A binder to this site on VirB7, a putative type IV secretion system lipoprotein from Enterobacterales, faces a mixed chemical problem. It must cover strands and loops where aromatic rings, small polar groups and charges of both signs lie close together.

Target sequence: MRKTTVAALAALALAGCSMKPHTAVTPGDLLHHNFVLQSVDGDTAKSPAGGGLLNLEFGENLHVSGTMCNRFFGQGQLRDGVLTVKSLATTRKLCPDEQRNRWDRVIGTVLENGAEVTLNAQQLTLTGSGHTLIYTLRDWVY

Starting minibinder, 64 residues: SPDEVEDEAFIGRFQGINSLKKLAEALGLPPAVIDFLNDAFDRTFDEYEGFQVRVRARRAARAQ

Co-folded model of the target and the binder:
Amino acid sequence: MRKTTVAALAALALAGCSMKPHTAVTPGDLLHHNFVLQSVDGDTAKSPAGGGLLNLEFGENLHVSGTMCNRFFGQGQLRDGVLTVKSLATTRKLCPDEQRNRWDRVIGTVLENGAEVTLNAQQLTLTGSGHTLIYTLRDWVY
Amino acid sequence: SPDEVEDEAFIGRFQGINSLKKLAEALGLPPAVIDFLNDAFDRTFDEYEGFQVRVRARRAARAQ
């Protein structure tokens, strides 16, 4: 007896690919929002204390702040959907979790070289320097 | 705006602490100096997070 695994999943993928025009993200799309890390390069973020500690937040003047292992802060510039942060200021710690240490290097490289930013509903995606970071919008996280 | 002014004041504090850490590393100062500057950074970051929470709360209240 044959199982028929239907191509319906492929149809949904095609519809998703055609839904969004390419419009550059604006400062207004980012300002005053907090984004919680979902994954880096397909590796799902896990937090022993909860999801709020691994975040990316945009403040007034497009200041960028957040946390992987270390906390970081810097002045953002957004140009045609590309976010750049020169001279990212950080703490200088090592965490027991080597994945978080690695992600400090990833976020630092991606922001300093420039990351293409897209926002689809509540999902923020940063792409740059061979990396993809995915965040979920979570303004009410306390 | 008042929020823009307050936010801009934080950049000077973060950049100052970061510059001191870079200098301490270049001079080979003891790890305790880096730990002190990390603590200063953490305290400043906690203040900034508190400020950001208040900004989001004000905006959410006005949107209702």

All structures and outcomes here were computed, not measured. Each step was made from, and compared with, the best design so far, and only improvements were carried forward. Substitutions always refer to the binder, which met the target with two helices.

Together, I34D and F45Y were predicted to be neutral for binding. In helix 2, D34 turned a glancing contact with target R92 into a salt bridge. Y45 stayed against target S65 and R71 and hydrogen-bonded to the G66 backbone. The new polar bonds may only have repaid the cost of shedding water.

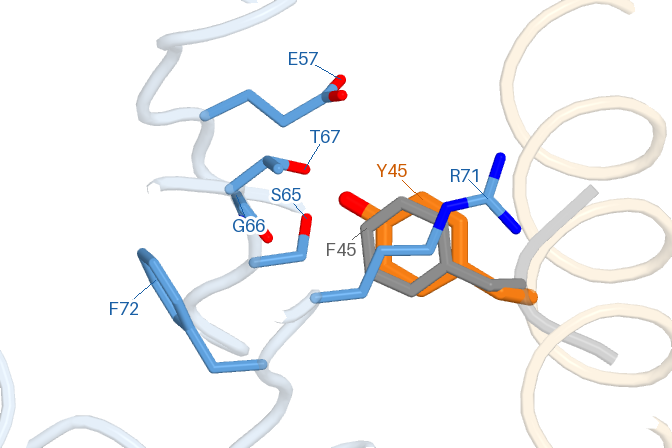
F45Y near target S65, G66 and R71, with the old side chain gray, the new one orange and target residues blue. Only one of the repeated predictions is pictured each time, with dashes for its possible hydrogen bonds; the discussion ignores those that don't recur across predictions.

With F14I, predicted affinity was greatly diminished. Both side chains touched target F73 from helix 1, but a branched isoleucine probably could not replace the fit between two aromatic rings. Binder contacts with target N61, H63 and R92 also lapsed.

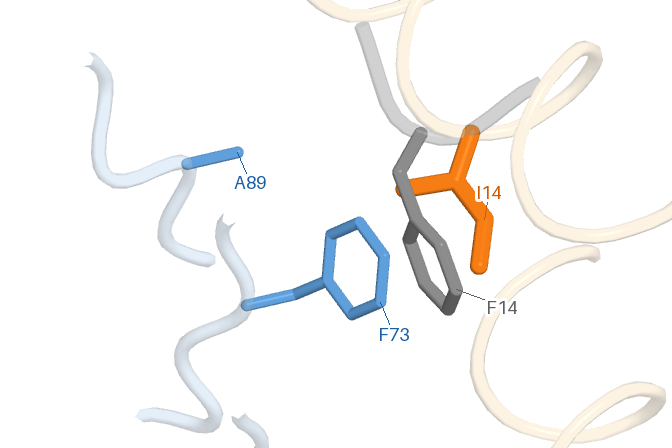
F14I beside target F73 and A89.

For the F45Q and V55N variant, modelled affinity fell sharply. In helix 2, F45 had covered target S65, G66 and R71, while V55 had rested on target H32. The variant could not be placed reliably, so lost nonpolar packing is only a likely cause.

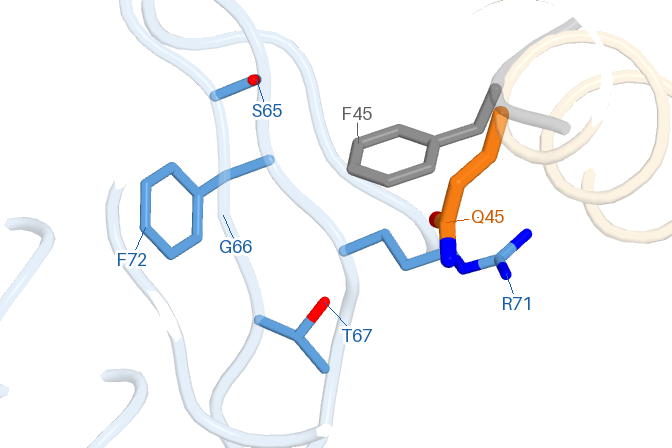
F45Q laid onto the earlier design's pose, near target S65, G66 and R71.

E25D gave predicted parity. The shorter acid still formed a salt bridge from helix 1 to target R92, suggesting that charge mattered more than reach.

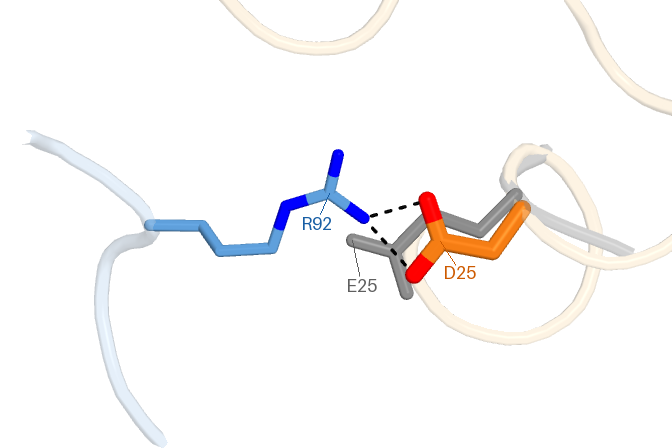
E25D beside target R92.

The pair K21R and E25R was predicted to be strongly detrimental. R21 kept the lysine's hydrogen bond to the target T90 backbone, but the bridge from position 25 vanished, and both arginines sat near target R92. Repulsion among these positive charges plausibly explained the loss.

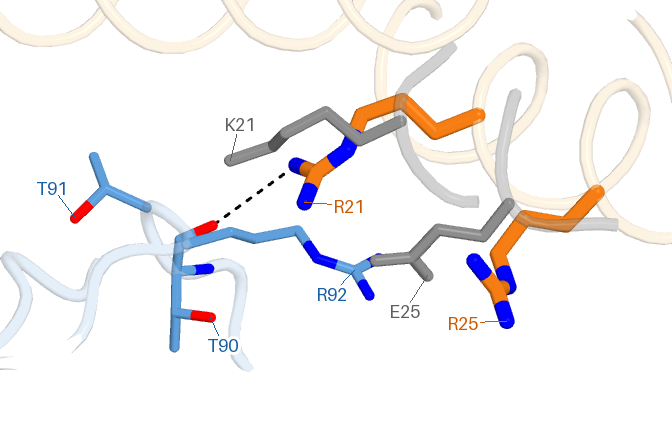
K21R and E25R near target T90, T91 and R92.

With E8Q, computed affinity was retained. This helix 1 position lost its hydrogen bond to target N61, but binder D7 gained one, perhaps compensating.

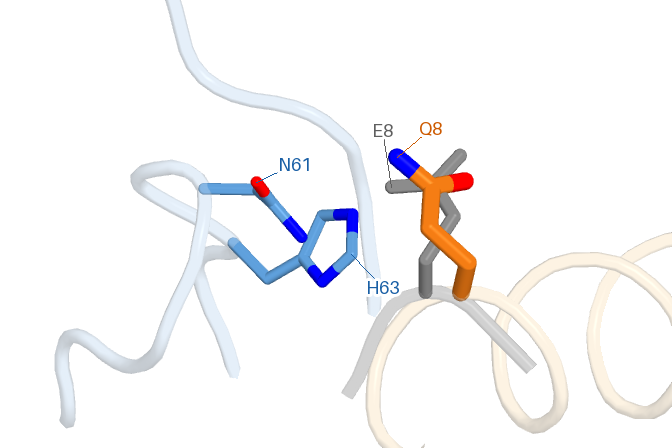
E8Q near target N61 and H63.

For E49K with Q52R, predicted affinity rose, and both helix 2 substitutions were kept. E49 had sat near the like charge of target E57, whereas K49 touched target Y142, although close to positive R71. Q52 had only grazed the target, but R52 lay against its E57 and G59, hydrogen-bonded to H32 and formed a salt bridge with E60. Better matching of this acidic patch probably helped, though neither substitution was tested alone.

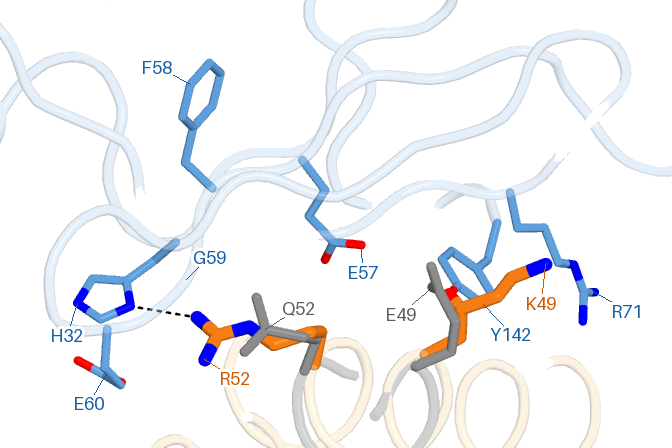
Q52R and E49K among target H32, E57, E60, R71 and Y142.

K21H with K49Q brought a predicted gain and became the best design so far. H21 rested on target R92, where the lysine had bonded to the T90 backbone, and Q49 kept the contact with target Y142 without placing a like charge near R71. Both changes removed positive charge near a target arginine, a plausible benefit that cannot be divided between them.

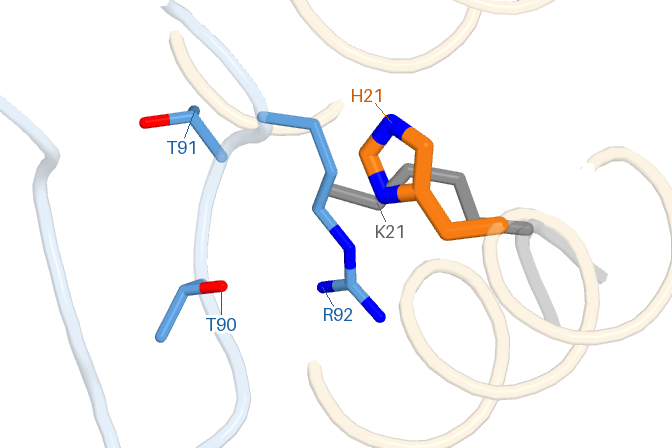
K21H near target T90, T91 and R92.

N18E was neutral for modelled binding. In helix 1, it kept the contacts with target A89 and T90 and exchanged a hydrogen bond to R92 for a salt bridge. The neutral amide apparently served just as well.

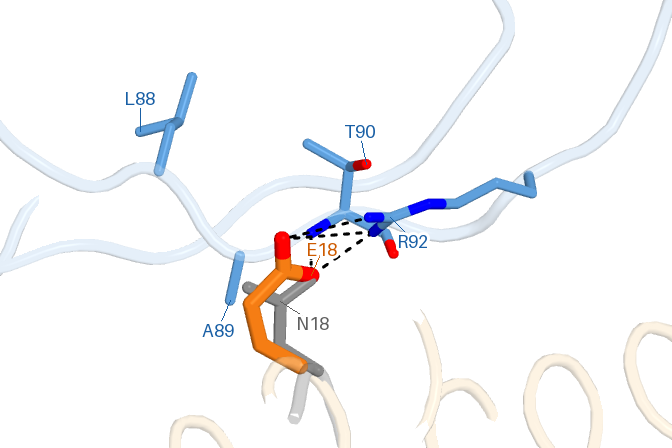
N18E near target A89, T90 and R92.

After E4K, predicted affinity was essentially unchanged. Lysine removed a like-charge pairing between helix 1 and target E60 and lay against that residue. Contacts lost elsewhere, with target W140 and H32, may have offset the relief.

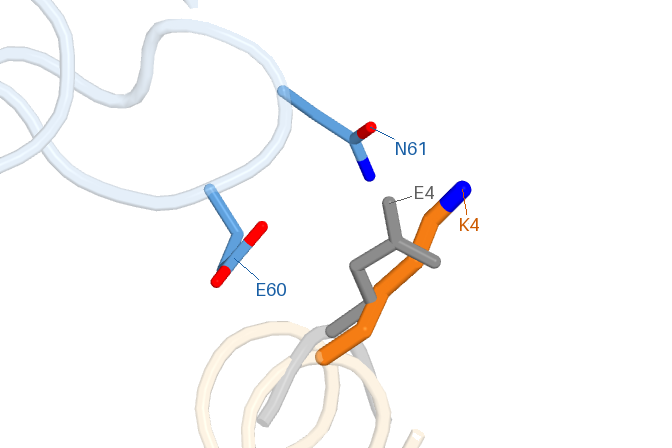
E4K beside target E60 and N61.

For I11A, computed affinity rose, and the substitution was carried forward. Isoleucine had touched target H63 and F73 from helix 1. Alanine touched only F73, while binder E8 gained a hydrogen bond to H63. Removing a branched side chain may have eased the local fit, and alanine also generally favors helices.

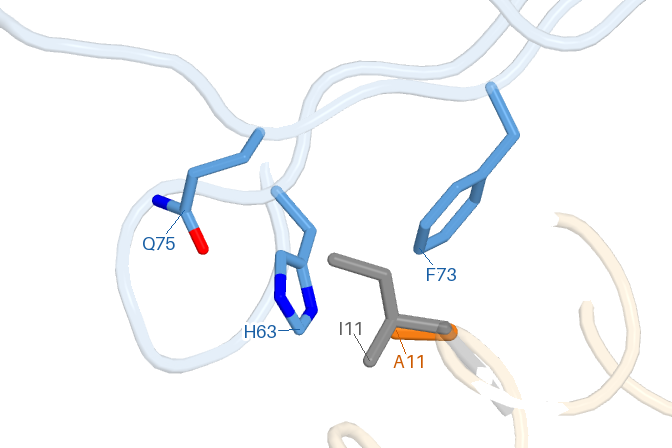
I11A near target H63, F73 and Q75.

E4G with F41W yielded predicted parity. G4 largely withdrew from target E60. In helix 2, W41 kept the phenylalanine's contacts with target R71 and A89 through T91 and also reached F72 and F73. The larger ring was accommodated, but the pair earned no net advantage.

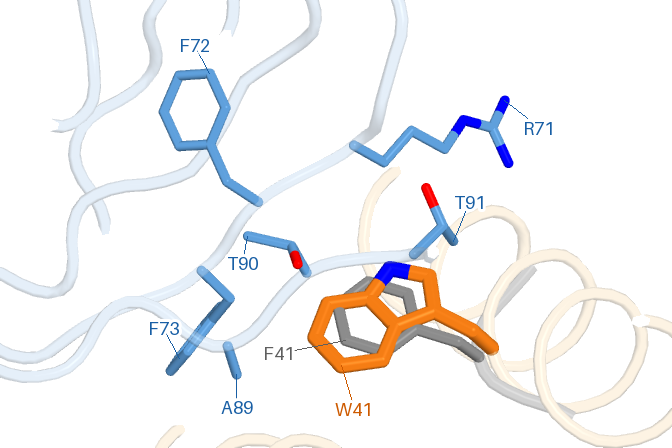
F41W among target R71, F72, F73, A89, T90 and T91.

Combining F14S and F41P was severely detrimental to predicted binding, and no dependable bound arrangement emerged. The rings that had covered target F73 and the A89 to T91 loop were both gone. Proline, which lacks a backbone hydrogen-bond donor, may also have disrupted helix 2.

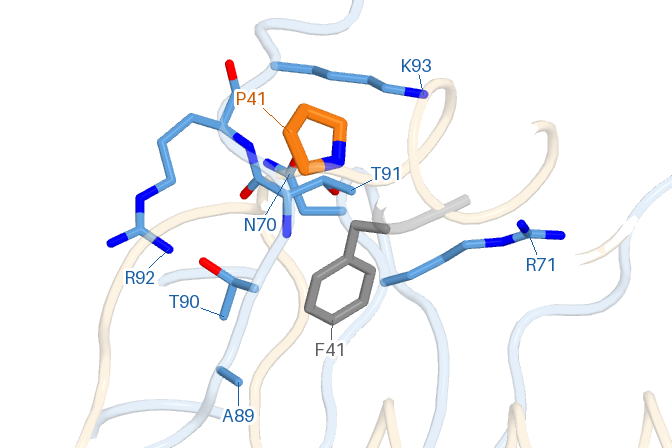
F41P laid onto the earlier design's pose, near target R71, A89, T90 and T91.

With V53A and R59I, modelled affinity was retained. These helix 2 positions still touched target Y142 and H32, respectively, so neither contact seemed to demand the original side chain.

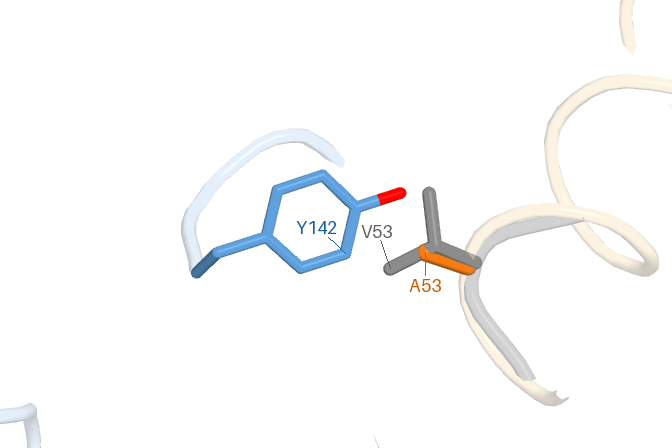
V53A beside target Y142.

When N18E was tried again, now alongside A11, predicted affinity stayed level. A salt bridge again replaced the hydrogen bond to target R92, and binder H21 gained a bond to that arginine, without evident benefit.

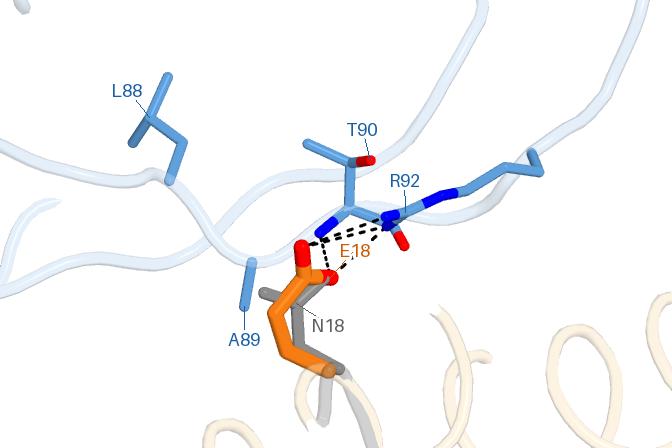
N18E with target L88, A89, T90 and R92.

R56I resulted in computed parity. From helix 2, arginine had bridged to target E57 and contacted H32, D139 and W140, whereas isoleucine touched only Y142. Binder R52 also lost its bridge to target E60. The contacts do not explain why so much could be spared.

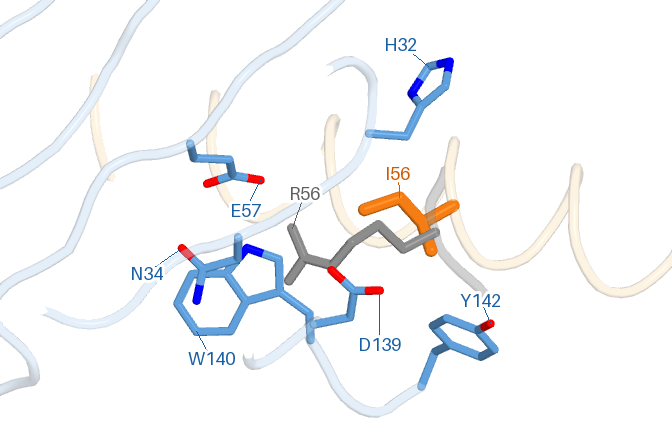
R56I among target H32, E57, D139, W140 and Y142.

D46E with R59M was predicted to be neutral. In helix 2, the longer acid preserved the salt bridge to target R71, and methionine took arginine's place against target H32.

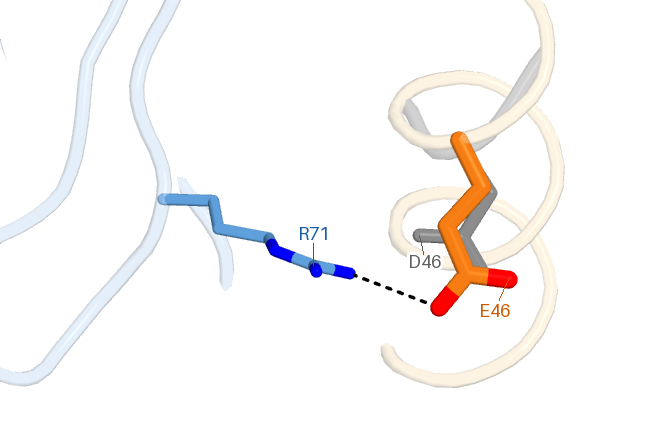
D46E beside target R71.

With A11Y, expected affinity was maintained. Tyrosine extended beyond alanine's contact with target F73 to H63, G74 and Q75. Small size alone therefore could not explain alanine's earlier advantage, and isoleucine's branching next to the backbone seemed the likelier drawback.

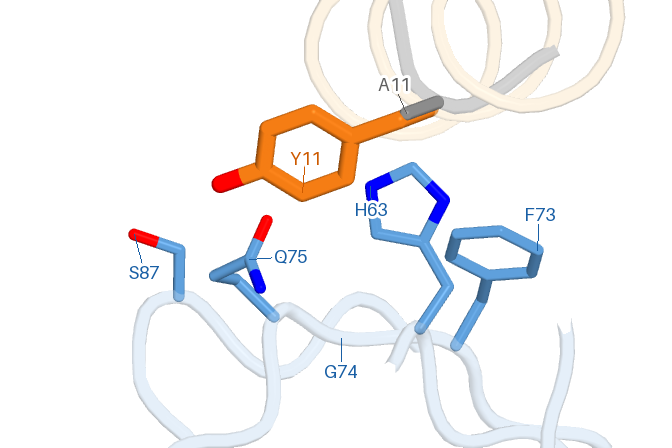
A11Y near target H63, F73, G74 and Q75.

For E8S with D46Q, predicted affinity stayed level. S8 gave up hydrogen bonds to target N61 and H63, and Q46 lost the salt bridge to target R71. Binder D42, already paired with R71, now also rested against it and may have cushioned the loss.

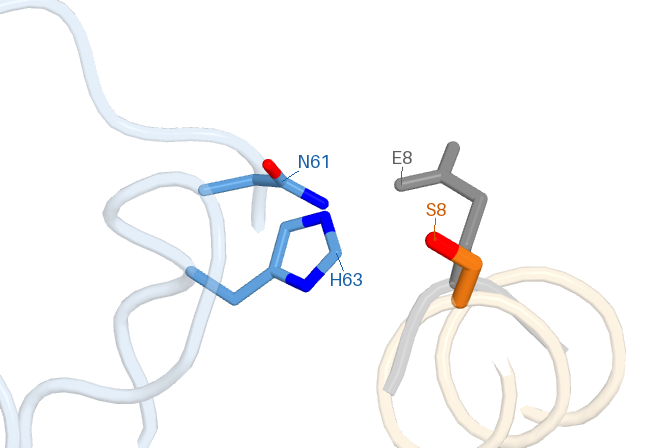
E8S near target N61 and H63.

The best design overall carried I11A, K21H, E49Q and Q52R relative to the start, and was predicted to bind far better.

Final sequence: SPDEVEDEAFAGRFQGINSLHKLAEALGLPPAVIDFLNDAFDRTFDEYQGFRVRVRARRAARAQ

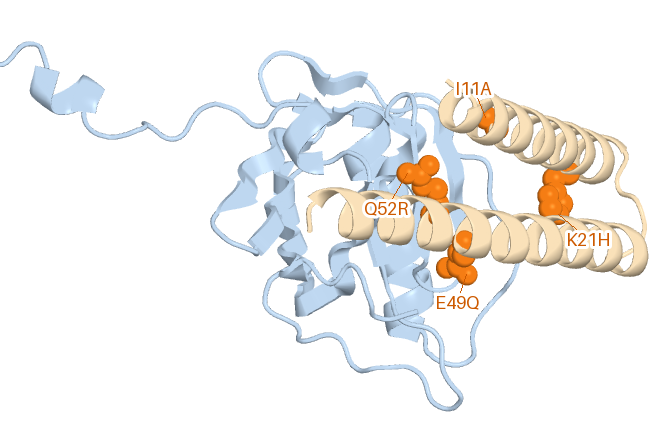
The whole final complex, with the target pale blue, the binder pale orange and side chains that differ from the start as orange spheres.

The predictions favor an aromatic core on the binder: F14 against target F73, F41 against target R71 and the A89 to T91 loop, and F45 over target S65, G66 and R71. Only position 14 was tested alone. In paired changes, tryptophan at 41 and tyrosine at 45 were tolerated, while variants lacking either ring fared far worse. Nearby, position 11 suited alanine or tyrosine better than isoleucine.

Around that core, the predictions favor charges matched to each patch: arginine at binder position 52 toward target E57 and E60, neutral glutamine at 49 between the target's opposite charges, and histidine at 21 with an acid at 25 beside target R92. Binder N38 and D42 contacted the target's basic patch but were never varied, while positions 4, 8, 18, 46, 53, 56 and 59 tolerated the changes tried. The main things to avoid are stripping out the aromatic rings, crowding target R92 with positive charge, and assuming that an extra salt bridge will raise predicted affinity.